# Editing a minibinder against the BRX1 Brix domain

The target was the Brix domain of the ribosome biogenesis protein BRX1 homolog from Drosophila melanogaster.

Target sequence: QRVLVFSARGISHRDRHLMKDIKTLMPHHRPESKMERSKTLSVVNEMCEMKHCNKAMLFEGRRKRDLYMWISNTSGSTGPSAKFLIENIHTMAELKMTGNCLRGSRPLLSFDSKFDELPHLKLLKELFVQTYSVPNHHPKSQPFVDHVFTFTYLDKRIWFRNFQILSEDGGLSEVGPRYVMNPVKIFDGSFT

Starting binder sequence: MYFPLVLKSNPEVARKVAKAKSREEVRKIIKEEIKKNPHRYEGLSEQEVRIFYIAMANIEKRMQ

The predicted pose of the binder on its target:
Amino acid sequence: QRVLVFSARGISHRDRHLMKDIKTLMPHHRPESKMERSKTLSVVNEMCEMKHCNKAMLFEGRRKRDLYMWISNTSGSTGPSAKFLIENIHTMAELKMTGNCLRGSRPLLSFDSKFDELPHLKLLKELFVQTYSVPNHHPKSQPFVDHVFTFTYLDKRIWFRNFQILSEDGGLSEVGPRYVMNPVKIFDGSFT
Amino acid sequence: MYFPLVLKSNPEVARKVAKAKSREEVRKIIKEEIKKNPHRYEGLSEQEVRIFYIAMANIEKRMQ
């Protein structure tokens, strides 16, 4: 299960840093060069087939002011897909943390209870699980989780945070990135 | 075999953990919850579930 992670035109330097941080958290991603100026996003479905990806995360900007992020199930172009306006970005560098334990480990995904209650959030939860989860090919008998991605529903927005778990006492260090996903639209198909 | 690590938190348990005054109390809360609702915690050890609920309580404190 692989996620194509890349950008179109119009993203800022800060947006690019966010994308790099997310790639660091997703060892199962595949990168791609910046998408050429195009009127249709359906080409992403073809790119995913060529790159053997079944999910896409695409960043696109509007005049370097607004950042939009798409997440899509691109397998067979079936969808669903979702478009978010990204707000309140804090990169890992901006959080000034010393968390280096995130490489290669599998995160725990934590979802606000609203993700089991509201229909559109139930759908987004499935999409987030399929996109952000790191595959595990081996059973585990010891604690191996050292960080947690949190998806919190507040003010009709989804807040993403990443925390390093410091010890068995549950001590936490926020390592980032931090960003808010404001749902703009959910589509039945992949980018349509 | 692929197995995603997704925890479906129980808000009542989260509140009990946040109010707990000892590690022993938290362990009791978590053991009861896993026994009552084992399907919520498939693929997670008792220790991982306990650590998760403690971590979530600490996150909520920071949000206050």
């Amino acid at each position: 299960q692989r996620v194509l992670v890349f950008s179109a035109r119009g993203i800022s330097h800060r947006d690019r840093h966010l994308m790099k941080d997310i790639k660091t958290l997703m060892p199962h991603h595949r990168p791609e060069s910046k998408m050429e100026r195009s009127k249709t996003l359906s080409v992403v479905n073809e790119m995913c087939e060529m790159k053997h990806c079944n999910k896409a995360m695409l960043f696109e900007g509007r005049r370097k002011r607004d950042l939009y992020m798409w997440i899509s199930n691109t397998s067979g172009s079936t969808g669903p897909s979702a478009k978010f306006l990204i707000e309140n970005i804090h990169t890992m560098a901006e959080l000034k943390m010393t968390g280096n334990c995130l490489r290669g480990s599998r995160p725990l995904l934590s979802f606000d209870s609203k993700f089991d209650e509201l229909p559109h959030l139930k759908l987004l939860k499935e999409l987030f699980v399929q996109t952000y989860s790191v595959p595990n090919h081996h059973p585990k008998s010891q604690p191996f989780v050292d960080h947690v991605f949190t998806f919190t529903y507040l003010d009709k927005r989804i807040w993403f945070r990443n925390f390093q778990i410091l010890s068995e006492d549950g001590g936490l260090s926020e390592v980032g990135p931090r960003y808010v996903m404001n749902p703009v639209k959910i589509f039945d198909g992949s980018f349509t | 075999m692929y197995f995603p690590l997704v925890l479906k938190s129980n808000p009542e348990v989260a509140r009990k953990v946040a109010k707990a005054k000892s590690r022993e109390e938290v362990r009791k809360i978590i053991k009861e919850e896993i026994k009552k609702n084992p399907h919520r915690y498939e693929g997670l050890s008792e220790q991982e579930v306990r650590i998760f609920y403690i971590a979530m309580a600490n996150i909520e404190k920071r949000m206050q």

However plausible they seem, all structures and binding effects here were computed, not measured.

## The N-terminal loop and helix 3

The first candidate carried L5I, in the binder's N-terminal loop, and predicted binding did not change. Neither version could be placed reliably on the target, so there were no contacts to compare. The starting design remained the template, the best design so far and the base for the next edit.

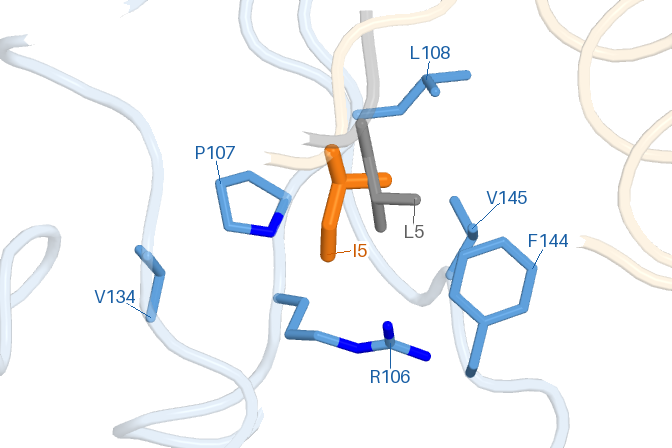
L5I, with the old side chain in gray, the new one in orange and target residues, including R106, P107 and L108, in blue. The close-ups each come from a single predicted structure, whose polar contacts are dashed; the text follows the consensus of the predictions, so the two can differ.

With I54L, in helix 3, modelled binding was slightly stronger than the template's. The binder now had a defined pose, with L54 against the target's D169. Leucine suits a helix better than beta-branched isoleucine does, which may have helped. The edit was kept.

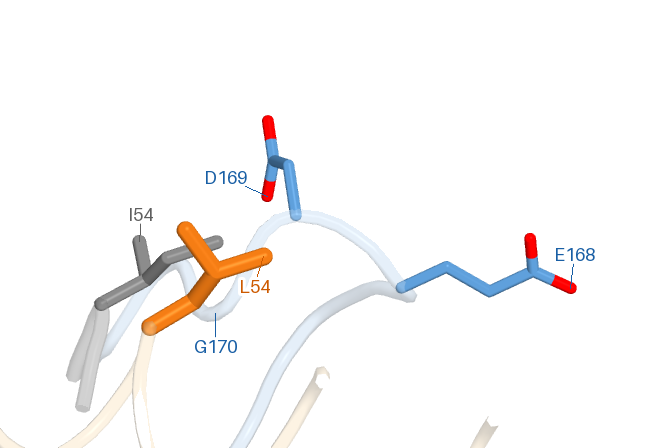
I54L beside target residues E168, D169 and G170.

For K8V/S9N/L44Y/F52A, the prediction was a gain over the template. The pose shifted, and two loop positions that had lacked a stable partner reached the target: V8 rested on its F111, and N9 grazed S110 and F111. Loop residue 44 still had no lasting contact, while in helix 3, A52 only brushed the target's L108, where phenylalanine had packed. Valine seemed a better neighbour than lysine for an aromatic ring, but no edit could be credited alone. All four went forward.

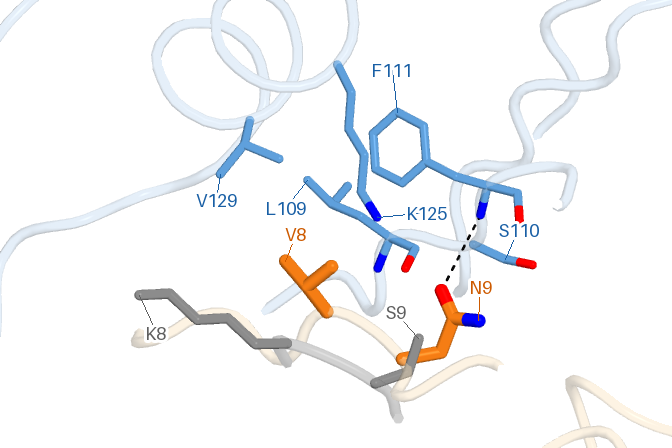
K8V and S9N near target L109, S110 and F111, with the old binder laid onto the new pose.

## The two ends of the binder

After Y2S, predicted binding was about the same. In the loop, Y2 had leaned on the target's H138, whereas serine just reached N136. The binder's F3 gained packing on target E126 and Q130, and its E48 a hydrogen bond to the V145 backbone, but V6 and V8 came off target L109 and F111. These changes may have cancelled out, and the edit was dropped.

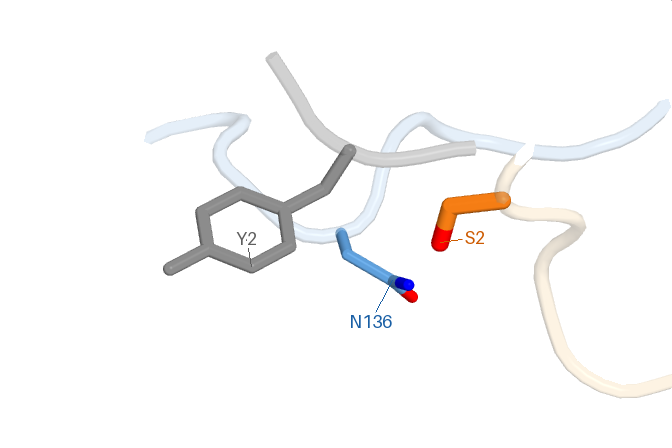
Y2S beside target N136, with the old binder superposed on the new pose.

The computed verdict on M1G/Y2P/M63L was unchanged binding. Residue 1 had no settled contact either way, and proline gave up the tyrosine's contact with target H138. At the end of helix 3, M63 had skimmed target T152 and R161, while leucine lay against the hydrophobic L154 and W159. The binder's F3 and P4 picked up target S133 and K140, but V8 left F111. The template stood.

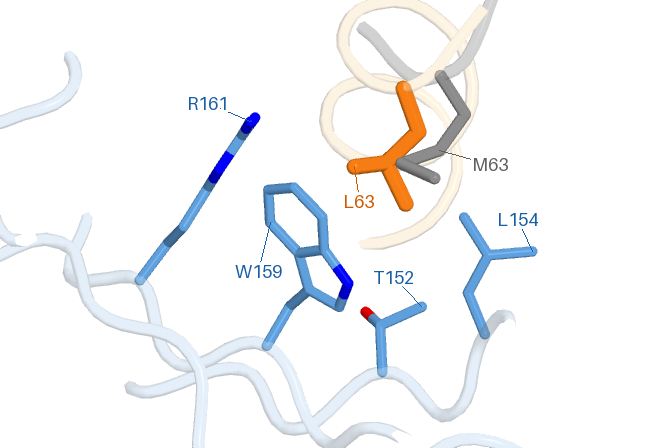
M63L among target T152, L154, W159 and R161, with the old binder overlaid on the new pose.

M63Q was then made alone, and the predicted outcome was no change. Glutamine also reached target L154. The binder's Y2 gained a hydrogen bond to target H137 and its E48 met L108, while V8 lost F111 and I59 lost T150. Position 63 appeared to accept polar and nonpolar side chains alike, and methionine stayed.

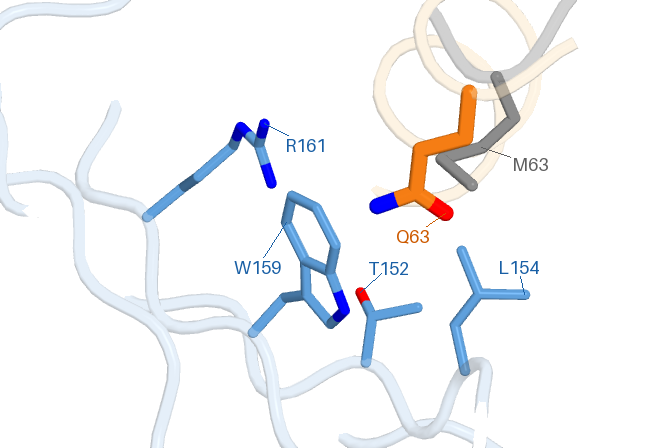
M63Q near target T152, L154, W159 and R161, with the old binder fitted to the new pose.

## The loop and helix along the target's strands

In the P4L/P11Y/I51Y/I59Y candidate, modelled binding was weaker than in the template. In the loop, P4 had grazed target R106, and leucine packed on V129 and S133 instead. In helix 1, Y11 hydrogen-bonded to target D112 and the Y153 backbone, where proline had had no regular partner. In helix 3, Y51 kept isoleucine's contacts with target I165 and E168, adding G170 and hydrogen bonds to the S167 and E168 backbone. Residue 59 moved from target T150 and L172 to T152, L154, W159 and R161.

The pose shifted, and although the binder's Y2 and F3 found new partners, V6 and V8 lost target L109 and F111. The larger side chains may have pushed the binder out of a better fit, but none was tested separately. All were discarded.

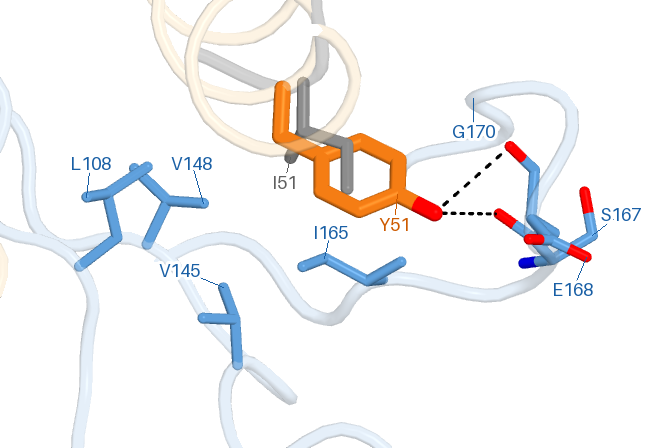
I51Y near target I165, S167, E168 and G170, with the old binder laid onto the new pose.

For V6T, the result was a large predicted gain. Valine had packed against target L109. Threonine, similar in shape but bearing a hydroxyl, kept that contact, added S133 and hydrogen-bonded to the P107 backbone. The pose shifted, settling the binder's N9 on target S110 and its A55 on G170. The hydroxyl probably helped to anchor the loop at a spot offering both a hydrophobic side chain and accessible backbone. This became the template.

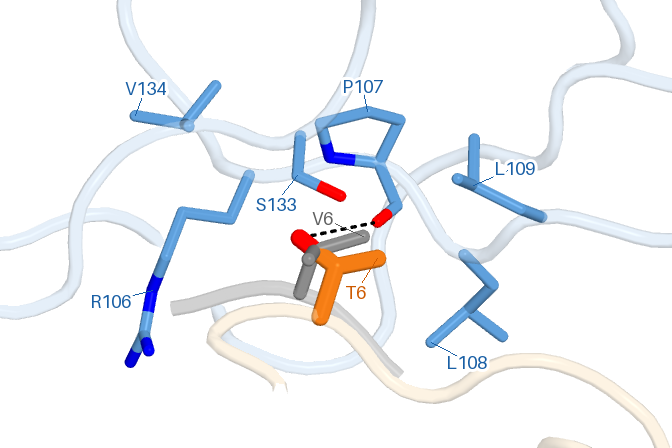
V6T beside target P107, L109 and S133.

After L5G/E48Q/I51V/A52Y, predicted binding fell. L5 had packed on target N136 and made a backbone hydrogen bond to R106, and glycine only brushed them. In helix 3, Q48 stayed on target V145 and added a hydrogen bond to the P143 backbone, V51 kept E168 but lost V145, and Y52 stayed on L108 while bonding to the L109 backbone. The binder's T6 switched its hydrogen bond from target P107 to S133, and its V8 and M56 lost V129 and L108. Lost hydrophobic packing may have outweighed the new polar contacts, and the set was rejected.

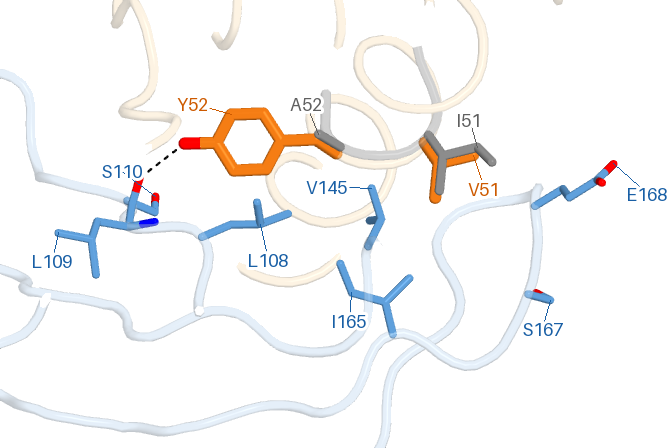
I51V and A52Y with target L108, L109, V145 and E168.

The verdict on R62M, in helix 3, was improved binding in the model. Arginine had lain across target F163 and L172, and methionine rested on F163. An uncharged, flexible side chain presumably suited that hydrophobic patch better. Meanwhile, the hydrogen bond from the binder's T6 moved from the backbone of target P107 to that of V134. The edit was carried forward.

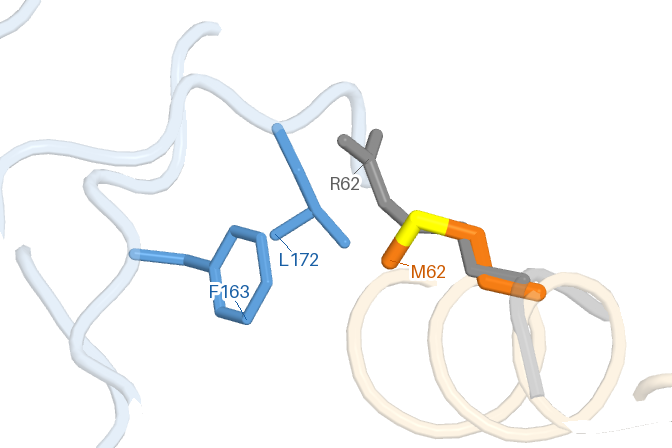
R62M beside target F163 and L172.

## Around the target's P143, V145 and E168

The next candidate combined F3P/L5G/E48Q, and the predicted outcome was an improvement. F3 and L5 had both rested on target N136; now P3 lightly touched V129 and S133, and the G5 backbone hydrogen-bonded to R106. Q48 kept glutamate's packing on target V145 and bonded to the P143 backbone, its amide able to donate a hydrogen bond as a carboxylate cannot. The binder's Y2 gained target V129, and T6 traded its bond to V134 for one to S133.

All three edits entered the template. Two had been in the rejected set with I51V/A52Y, which cast suspicion on that pair, although F3P and R62M also distinguished the candidates.

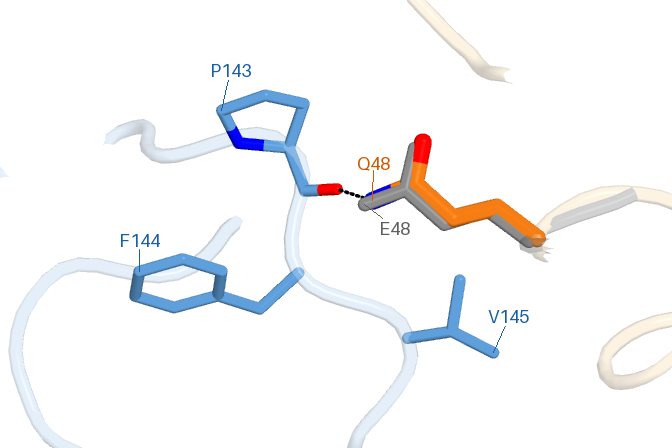
E48Q beside target P143, F144 and V145.

With I51H, modelled binding was weaker than the template's. Isoleucine had packed against target V145 and E168. Histidine kept only the E168 packing, though it hydrogen-bonded to the backbone of V145, S167 and E168. Along the binder's helix, Q47 lost its hydrogen bond to target E168, Q48 came off V145 and A55 came off G170. The binder's R40 also ended up near the like-charged target K125. Hydrophobic fit seemed to matter more here than hydrogen bonding, and isoleucine stayed.

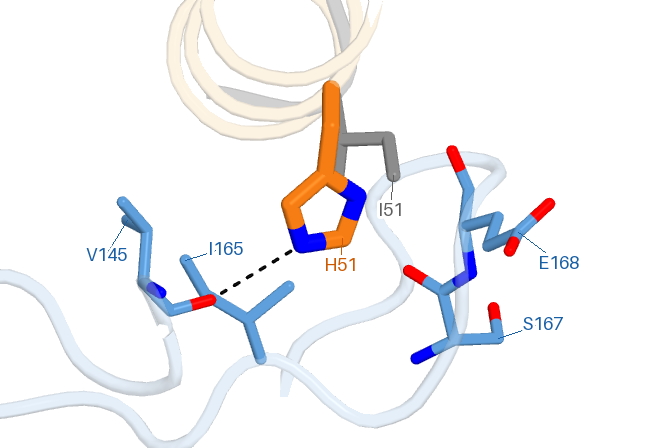
I51H among target V145, I165, S167 and E168.

## The rim of the interface

For P11Q, in helix 1, the prediction was a loss relative to the template. Both residues packed on target S113, so the local contact did not explain it. Among several changes farther off, the binder's T6 and Q48 lost their hydrogen bonds to target S133 and P143. Proline's rigidity may have helped to position the preceding loop, and it was retained.

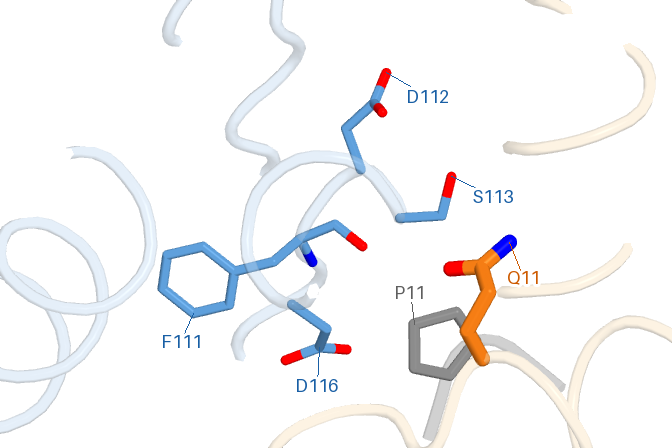
P11Q near target D112, S113 and D116.

After G5Y, computed binding was essentially unchanged. Tyrosine preserved glycine's backbone hydrogen bond to target R106 and added packing on R106, N136 and P143, while the binder's Q48 lost its bond to P143. The extra side chain on this loop apparently brought no net benefit, and it was not adopted.

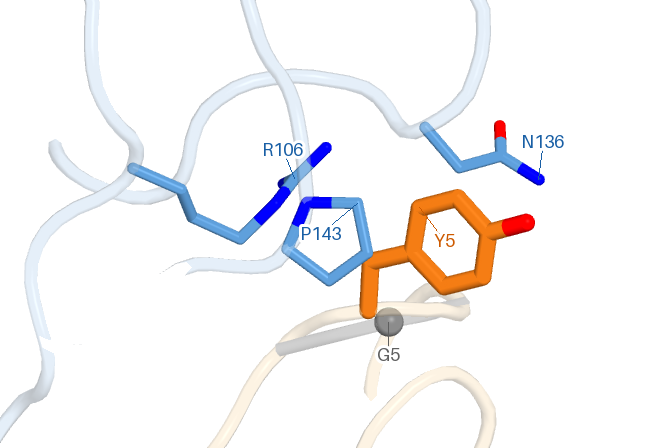
G5Y with target R106, N136 and P143.

The predicted verdict on M63S was unchanged binding. Methionine had rested on target T152, and serine made no persistent contact. The binder's M1 and G5 gained backbone hydrogen bonds to target Q130 and H138, while Y44 and Q48 both lost P143. As with leucine and glutamine, the side chain at this end of the helix seemed to count for little. The template stood.

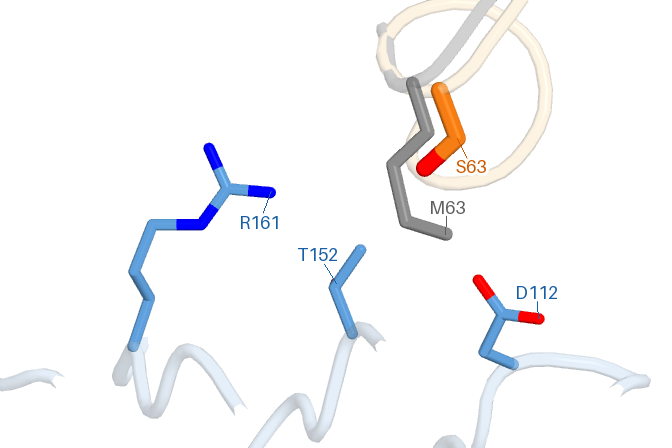
M63S near target D112, T152 and R161.

## The target strand from L109 to F111

The loop edit N9Q was made, and the outcome was a large decline in predicted binding. Asparagine had paired its backbone with that of target L109, packed on S110 and F111, and hydrogen-bonded to the F111 backbone. Glutamine kept both bonds and added one to S110, but no longer packed on F111. The binder's T6 also lost its bond to target S133, and P11 came off S113. One extra methylene may have displaced a closely fitted loop, though the contact changes looked modest for so large a loss. The edit was discarded.

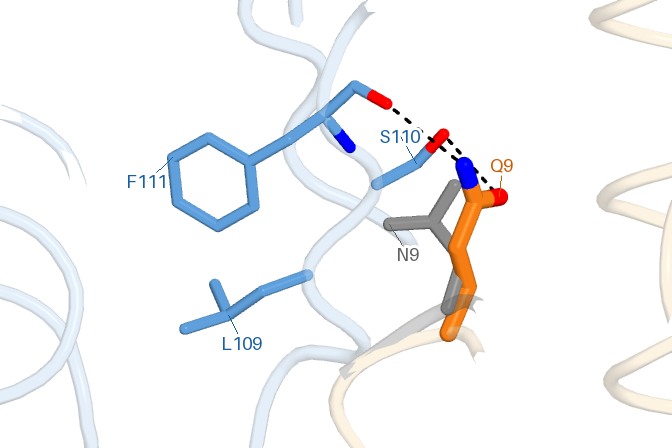
N9Q against target L109, S110 and F111.

## The whole interface

The best design was the template left by F3P/L5G/E48Q. It differed from the start by F3P/L5G/V6T/K8V/S9N/L44Y/E48Q/F52A/I54L/R62M and was predicted to bind far better, with a confidently modelled interface.

Final binder sequence: MYPPGTLVNNPEVARKVAKAKSREEVRKIIKEEIKKNPHRYEGYSEQQVRIAYLAMANIEKMMQ

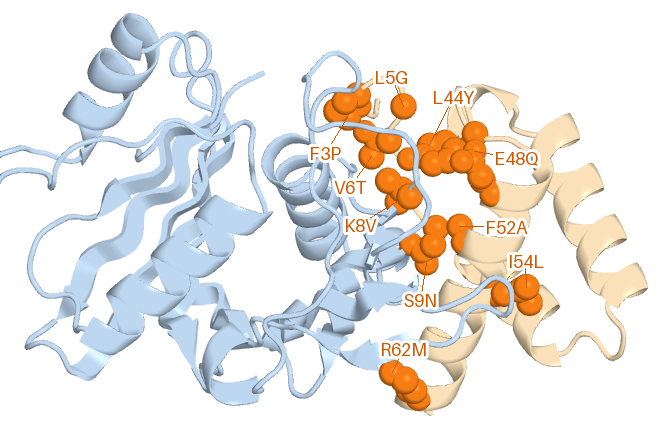
The final complex, with the target in pale blue, the binder in pale orange and side chains that differ from the start as orange spheres.

The predictions favored a binder whose N-terminal loop ran along the target's L108 to F111 strand, with the backbones of binder L7 and N9 paired to L109. The clearest preferences were for threonine at 6, which both packed and hydrogen-bonded, the short amide of asparagine at 9, and proline at 11. Valine at 8 supplied hydrophobic packing, though it was never tested alone.

On helix 3, they favored nonpolar side chains: isoleucine at 51 against target V145 and E168, methionine at 62 on F163 and, slightly, leucine at 54. The binder's A52, A55, M56 and I59 completed that face, with hydrogen bonds from Q47, Q48 and N58, but their separate contributions were not isolated. Positions 2, 5 and 63 tolerated quite different residues.

The predictions argued against lengthening residue 9, putting glutamine at 11 or histidine at 51, and adding several bulky residues at once. New hydrogen bonds tended not to improve predicted binding when they cost existing packing.